Redesigning a minibinder against a bacterial STAS/SEC14 domain-containing protein

The target was a bacterial STAS/SEC14 domain-containing protein.

Target sequence: MTLQAHGHFKMQRQGQVLICQPSGPFNLMGAMAYESAFSQQFAQLRDAPWGIVEVATEFEAAGPEVLARFRRQFGWCAANGCAFLAVVLAGSFKQYLADQIFHDLPFQEVRYFGQTDEALHWLKQQLAAKQA

Starting binder sequence: MPAPDLTDDERDRLERELARALARVRERGLASVEIGRDAFTLNVPGDDPITIPDAEQLVFYARSAAEFFAS

Here is the predicted structure of the unmutated complex.
């Protein structure tokens, strides 16, 4: 049986900031591909504190099992030197859904933003202050 | 897009759960669902629409909306 991944993403690193842009609905194969991309980037991030900008403005939906897998992945990031998470999305219901993934994970701080440039600016400031 | 493989009993259960979840949210005027050819769209005022690919996920999201508005 050939399974197709659902869910697309772009991922790029700017120094110790990982910018992640998931889009569309995700299945388990898509979540596994997303996890693999985090692992590939981690080699470049592991030697110092880092942060994630999660641009979730085009993320659509995922079932409960996929959301649980996302929670494990971000929990792993927080346990492995990812100090700050900036989540870009709009709307109180979408923030409520994101909280189901991110609540009580061991980040130093999680913050929500309406725009990517604000999230990126904040996260770079946090990382700079942590180095100071 | 083909419907998921569900038994008749599973489909009936999901349809009942969907109707219950939607009734709670729609009764309060807090959200709506658009049924398209290949997907559902959940609309919550103040949020961008959410495209949901199947009925099982829709039930989950409708329940989540009901919980959100109850909090």
């Amino acid at each position: 049986m050939t399974l197709q991944a659902h869910g697309h993403f772009k991922m790029q690193r700017q120094g110790q900031v990982l910018i992640c842009q998931p889009s569309g609905p995700f299945n388990l194969m898509g979540a596994m591909a997303y996890e693999s991309a985090f692992s590939q980037q981690f080699a470049q991030l592991r030697d110092a504190p880092w942060g994630i900008v999660e641009v979730a403005t085009e993320f659509e939906a995922a079932g409960p099992e996929v959301l649980a897998r996302f929670r494990r992945q971000f929990g792993w990031c927080a346990a492995n030197g990812c100090a700050f998470l900036a989540v870009v999305l709009a709307g109180s219901f979408k923030q409520y859904l994101a909280d189901q993934i991110f609540h009580d994970l061991p980040f130093q701080e999680v913050r929500y933003f309406g725009q990517t440039d604000e999230a990126l600016h904040w996260l770079k400031q946090q990382l700079a202050a942590k180095q100071a | 897009m083909p419907a998921p493989d569900l038994t008749d009993d599973e489909r009936d259960r999901l349809e009942r759960e969907l109707a219950r979840a939607l009734a709670r949210v729609r009764e309060r005027g807090l959200a709506s669902v658009e049924i398209g050819r290949d997907a559902f769209t959940l609309n919550v005022p103040g949020d961008d629409p959410i495209t949901i690919p199947d009925a099982e996920q829709l039930v989950f999201y409708a329940r989540s909306a009901a919980e959100f508005f109850a909090s």

All structures and binding effects described here were predicted by a model, and none should be taken as an experimental result.

The first trial made the swap S64Q in the binder's third helix, and it was predicted to be helpful. Ser64 had rested against the target's Phe93, and glutamine kept that contact while also reaching the target's Leu97. Although glutamine ends in a polar amide, its longer carbon stem probably covered hydrophobic surface that serine left open. This design became the incumbent.

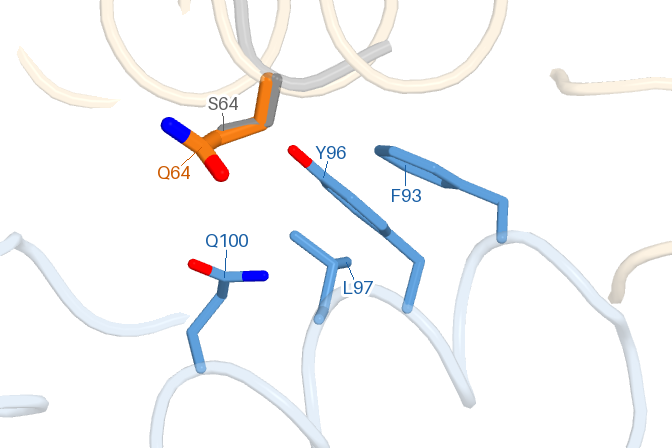
The S64Q swap beside target Phe93, Tyr96, Leu97 and Gln100, with the old side chain in gray, the new one in orange and target residues in blue. Throughout, dashed lines are the polar contacts of just the one model drawn; the description keeps to bonds found in a majority of the models.

Trial 2 tried L58A in the same helix, which also came out as helpful in the prediction. Neither leucine nor alanine made lasting contact with the target, and elsewhere the binder's Thr51 lost a side-chain hydrogen bond to target Glu60. The contacts did not explain the gain. Ala58 was carried forward with Gln64.

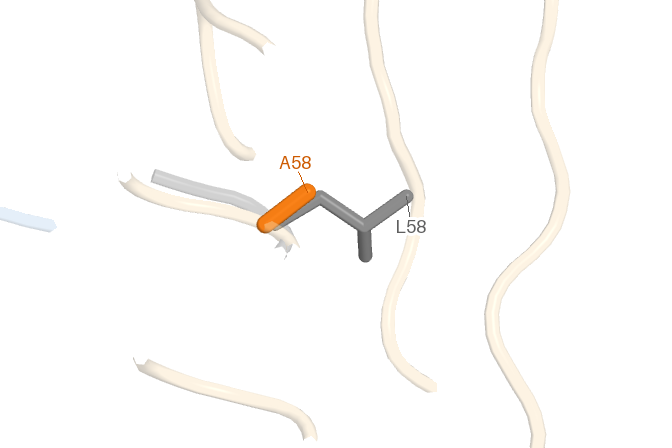
The L58A swap, with no target residue near enough to be drawn.

In trial 3, L42Y in the binder's second strand was predicted to be very harmful. Leu42 had lain against target Phe93, but with tyrosine there the binder could not be placed reliably on the target. A larger, stiffer side chain with a hydroxyl may have fitted poorly beside that ring. Leucine stayed.

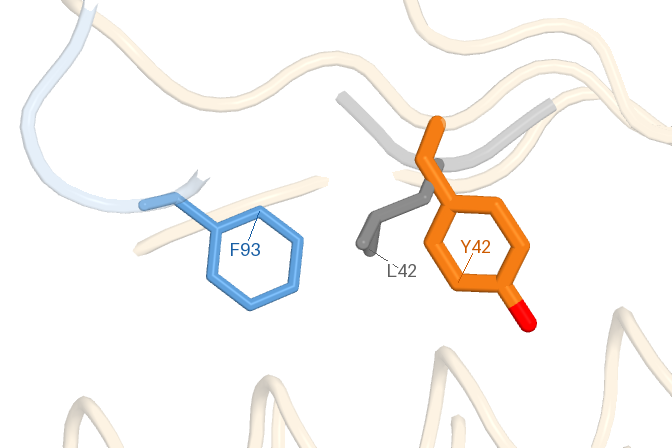
The L42Y swap next to target Phe93.

Trial 4 combined D48I in a binder loop with F60Y and Y61F in the third helix, and the predicted effect was severely harmful. In the incumbent, Asp48 only grazed target Lys94, while Phe60 covered target Pro64 and Leu67. The binder's Tyr61 sat against target Ala61 and Leu97 and hydrogen-bonded to the backbone of target Ala62. The variant gave no trustworthy complex. Removing a bonding hydroxyl from one ring and adding a hydroxyl to another in a nonpolar setting could each have been costly, but no single swap could be blamed, and none was kept.

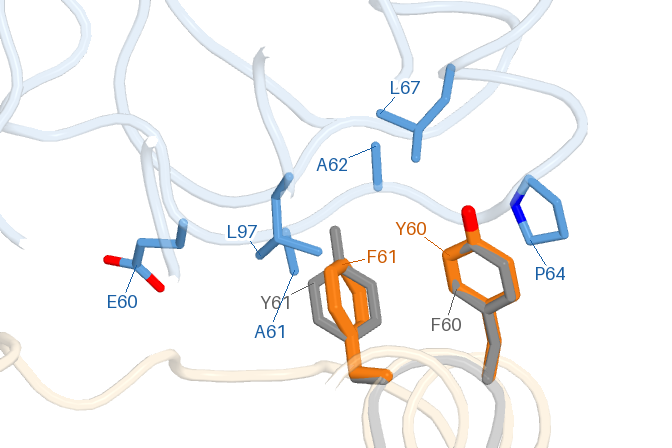
The Y61F and F60Y swaps with target Glu60, Ala61, Ala62, Pro64, Leu67 and Leu97.

The loop swaps D48E and P49H came together with F60T in trial 5, a set predicted to be very harmful. Again the binder's placement was uncertain. Its Asp48 had merely brushed target Lys94, and its Pro49 had done the same with target Glu60 and Lys94. That made the loss of the Phe60 ring from target Pro64 and Leu67 a plausible cause, though replacing a proline could also have loosened the loop. The incumbent stood.

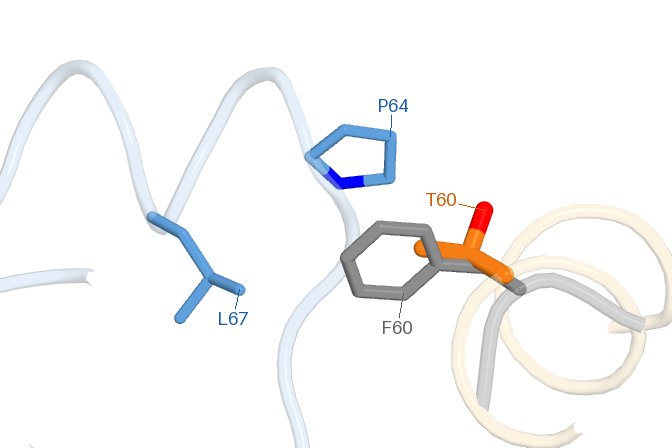
The F60T swap facing target Pro64 and Leu67.

For trial 6, the swap was F68E near the end of the binder's third helix, and the model judged it strongly harmful. Phe68 had spanned target Ser92, Phe93 and Tyr96. Glutamate still met the aromatic pair but no longer reached Ser92, and a new contact between the binder's Phe69 and target Phe93 did not compensate. A charged group was probably a poor substitute for a broad, flat ring, and the swap was dropped.

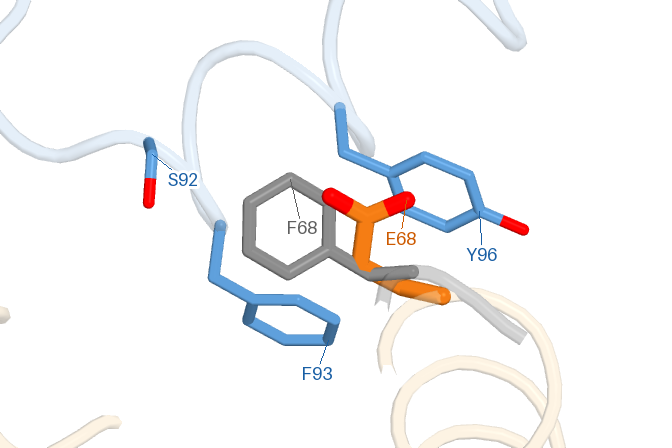
The F68E swap alongside target Ser92, Phe93 and Tyr96.

Trial 7 introduced D47Y in the binder's loop and was predicted to be very harmful. Asp47 had nestled against target Gly91 and Phe93, hydrogen-bonding to the backbone of Phe93 and Lys94. Tyrosine added packing against Lys94, but its hydrogen bonds went to the backbone of target Ser92 and Phe93. Elsewhere the binder's Ile50 and Gln64 came away from Phe93, its Thr51 traded packing for a hydrogen bond at target Glu60, and its Gln57 gained a bond to the backbone of target Gly63. A compact carboxylate suits the exposed backbone amides at the start of a helix, and the bulky ring seemed to have shifted the interface. Aspartate was retained.

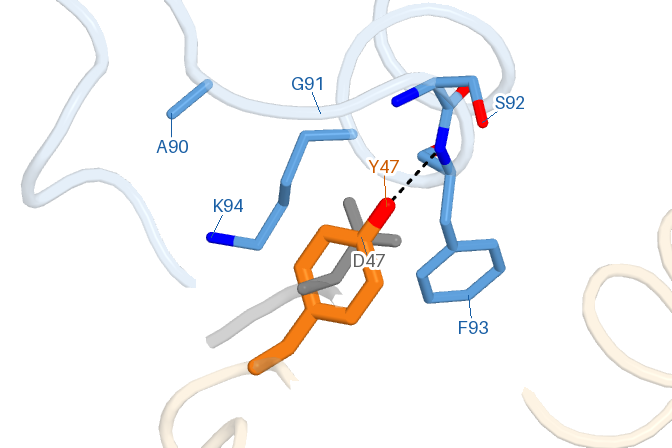
The D47Y swap with target Ala90, Gly91, Ser92, Phe93 and Lys94.

E67K, in the binder's third helix, was trial 8, and it was predicted to be harmless, leaving things about level. Glutamate and lysine alike only skimmed target Tyr96. The position probably lay too far toward the rim for a charge reversal to matter. With nothing gained, the incumbent kept Glu67.

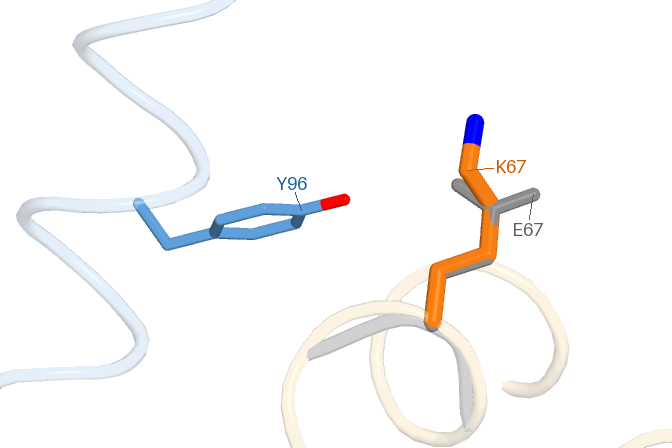
The E67K swap near target Tyr96.

Trial 9 made the binder swap F68L, with a sharply harmful predicted result. Like glutamate, leucine held on to target Phe93 and Tyr96 but lost Ser92. New contacts appeared from binder Tyr61 to target Phe93 and from binder Gln64 to target Tyr96, along with a hydrogen bond from binder Asp47 to the Ser92 backbone, yet they did not rescue the design. Hydrophobicity alone was apparently insufficient here, which pointed to the reach and flat shape of the ring. Phe68 remained.

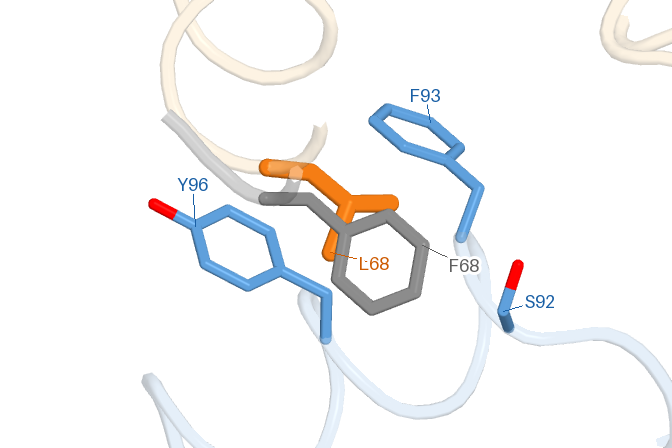
The F68L swap against target Ser92, Phe93 and Tyr96.

In trial 10, the binder's loop received V44L, which was predicted to be harmful. Leucine touched target Phe93 as valine had, but the nearby binder residue Asp47 lost both its contact with Phe93 and its hydrogen bond to the backbone of target Lys94. The position seemed sensitive to size, with the longer side chain perhaps nudging the loop out of place. The swap was not adopted.

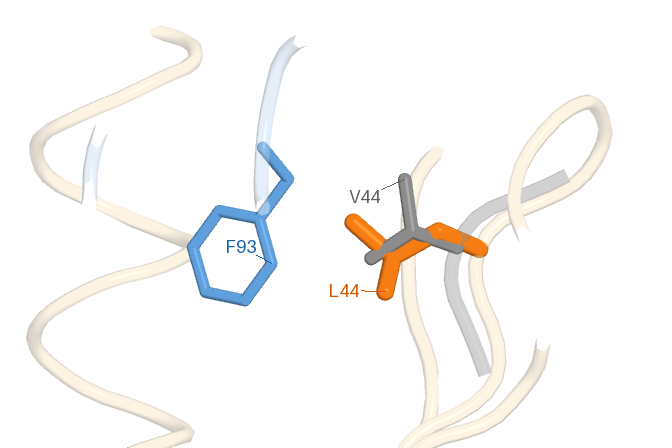
The V44L swap beside target Phe93.

Trial 11 tested F68Y in the binder, and the prediction was harmless, with no clear change. Tyrosine preserved the contacts with target Ser92, Phe93 and Tyr96, although the binder's Gln64 slipped off Phe93. Set beside glutamate and leucine, this suggested that the aromatic ring was what mattered and that an added hydroxyl could be accommodated. The incumbent went on with phenylalanine.

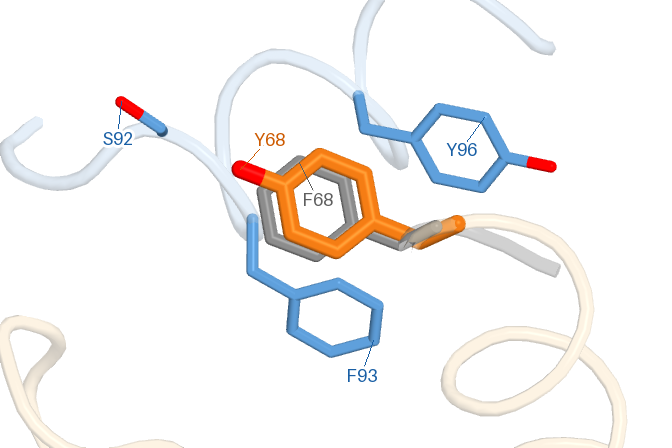
The F68Y swap with target Ser92, Phe93 and Tyr96.

The swap in trial 12, T51N on the binder's third strand, was predicted to be harmless and essentially neutral. Threonine had leaned on target Glu60 and bonded to it through its own backbone. Asparagine stayed against Glu60 and offered a side-chain hydrogen bond instead. One polar link apparently served about as well as the other, and Thr51 was left in place.

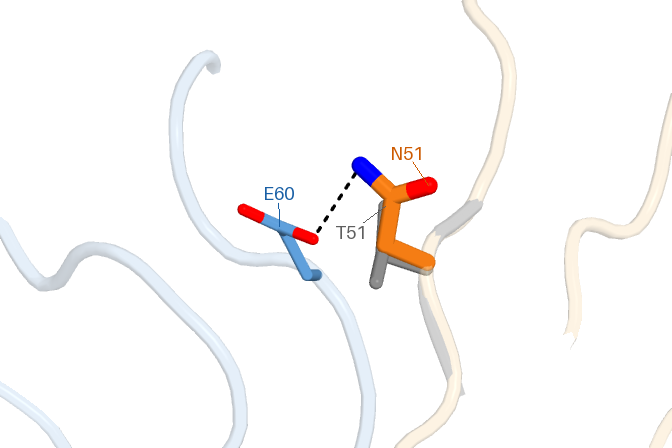
The T51N swap next to target Glu60.

Trial 13 brought together L42F, F60M and F68P, which were predicted to be highly harmful as a group. The original binder residues had all been in contact with the target, Leu42 at Phe93, Phe60 at Pro64 and Leu67, and Phe68 at Ser92, Phe93 and Tyr96. No dependable arrangement emerged for the variant. Proline removed an aromatic ring and may have distorted the end of the helix, but its share could not be separated from that of the other swaps. All were discarded.

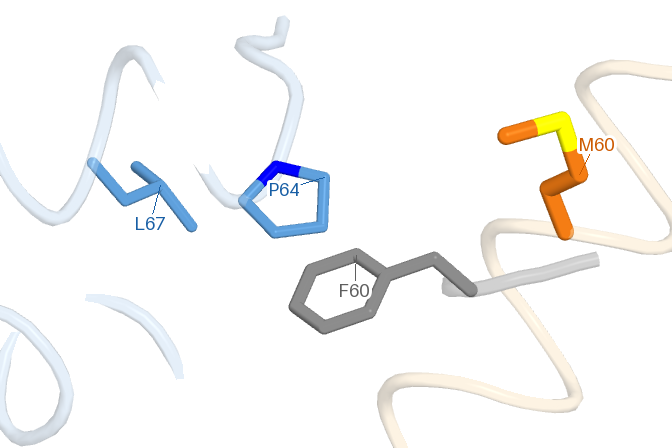
The F60M swap near target Pro64 and Leu67, with the variant laid onto the earlier design's pose.

Trial 14 brought together E17R in the binder's first helix, V25A in its second and I50M in its third strand, and the combination was predicted to be helpful. Positions 17 and 25 had no persistent contact with the target before or after. Ile50 had met target Glu60, Phe93 and Lys94, whereas methionine gave up Glu60 and extended to target Leu97. The binder's Thr51 also lost its backbone hydrogen bond to Glu60. A flexible methionine settling into the hydrophobic patch was an attractive explanation, though the helix swaps might have contributed through the fold. All three entered the new incumbent.

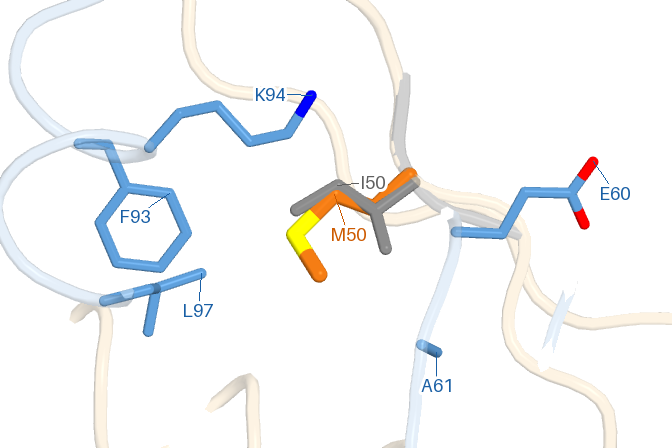
The I50M swap among target Glu60, Ala61, Phe93, Lys94 and Leu97.

In trial 15, M50S and T51N in the binder's third strand were joined by Q57Y in its third helix, with a very harmful predicted effect. Met50 had stretched across target Phe93, Lys94 and Leu97, Thr51 by now hardly reached target Glu60 and Ala61, and Gln57 lay over target Ala62 and Gly63. The model found no convincing way to seat the variant. Since T51N had been tolerated in the previous incumbent, suspicion fell on the small serine uncovering the hydrophobic patch or the tyrosine crowding the target's loop. The incumbent was unchanged.

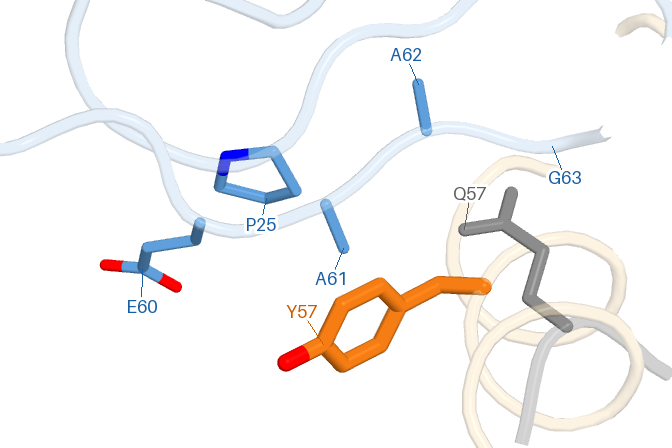
The Q57Y swap with target Pro25, Glu60, Ala61, Ala62 and Gly63.

The binder swaps V44Y, T51H and F60N made up trial 16, also predicted to be severely harmful. Tyr44 still met target Phe93, and His51 had only a glancing contact with target Glu60. Asn60 kept target Pro64 but lost Leu67. Meanwhile the binder's Asp47 lost its packing against target Gly91 and Phe93 and its hydrogen bond to the Phe93 backbone, although binder Phe69 picked up a contact with Phe93. The disturbance at Asp47 echoed V44L, so extra bulk in the loop and the missing ring at position 60 were both plausible causes. The set was rejected.

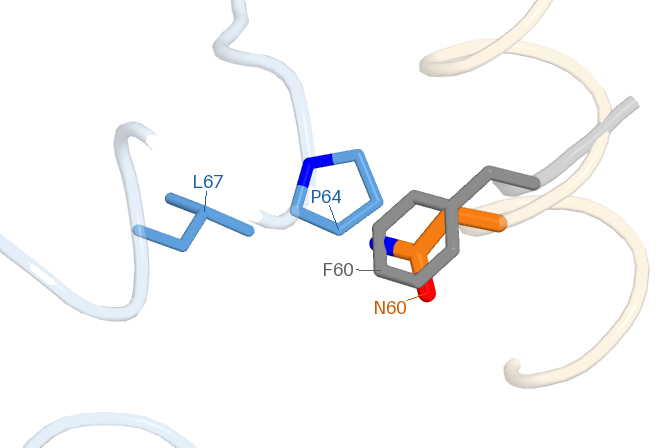
The F60N swap opposite target Pro64 and Leu67.

Trial 17 made the swap V44A in the binder's loop, and it was predicted to be harmful. Alanine no longer held valine's contact with target Phe93, and the binder's Met50 came off target Lys94. Taken with the larger replacements, this suggested a narrow size window, in which valine was big enough to reach Phe93 and small enough to leave the binder's Asp47 undisturbed. Valine stayed.

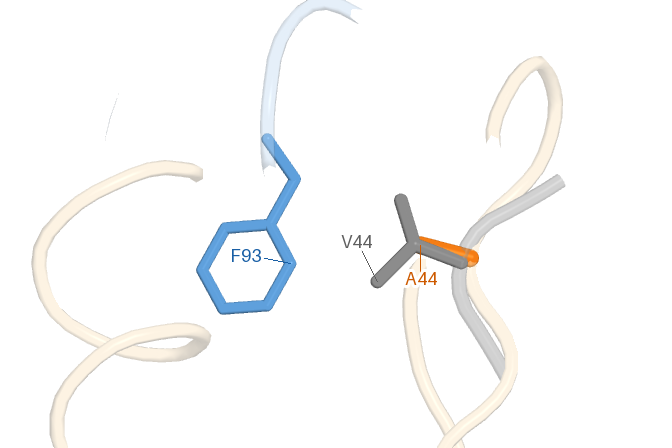
The V44A swap near target Phe93.

The best design overall was the incumbent from trial 14, carrying E17R, V25A, I50M, L58A and S64Q. It was predicted to be far better than the starting binder, and its interface was modelled with confidence.

Final binder sequence: MPAPDLTDDERDRLERRLARALARARERGLASVEIGRDAFTLNVPGDDPMTIPDAEQAVFYARQAAEFFAS

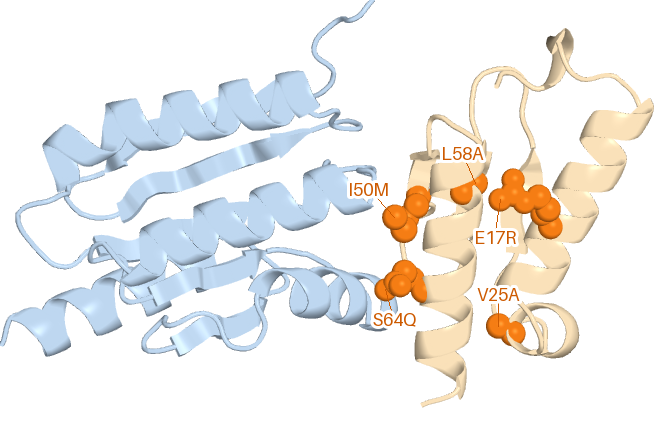
The whole final complex, with the target in pale blue, the binder in pale orange and the side chains that differ from the start as orange spheres.

Above all, the predictions favored a binder that closely surrounded the target's Phe93. The binder's Leu42, Val44, Asp47, Met50, Gln64, Ala65 and Phe68 all gathered on that residue. Long, flexible side chains that also reached target Leu97 did well, as shown by glutamine at position 64 alone and suggested by methionine at 50 in combination. The preferred neighbors were leucine at 42, valine at 44 and an aromatic ring, phenylalanine or tyrosine, at 68. Aspartate at 47 tied the loop to the backbone of target Phe93 and Lys94, and binder Asp48 added a hydrogen bond from its own backbone to Lys94.

On the adjoining surface, the best design kept Phe60 on target Pro64 and Leu67, Tyr61 on target Ala61, Ala62 and Leu97 with a hydrogen bond to the Ala62 backbone, Gln57 over target Ala62 and Gly63, and Pro53 on target Pro25. The case for these was less direct, since positions 57, 60 and 61 changed only alongside other swaps and position 53 was never varied. Binder positions 51 and 67 tolerated the polar swaps tried there singly, and hydrogen bonds to target Glu60 appeared dispensable. The predictions argued against tyrosine at 42 or 47, a larger or smaller residue at 44, a nonaromatic one at 68 and, more tentatively, any replacement of Phe60.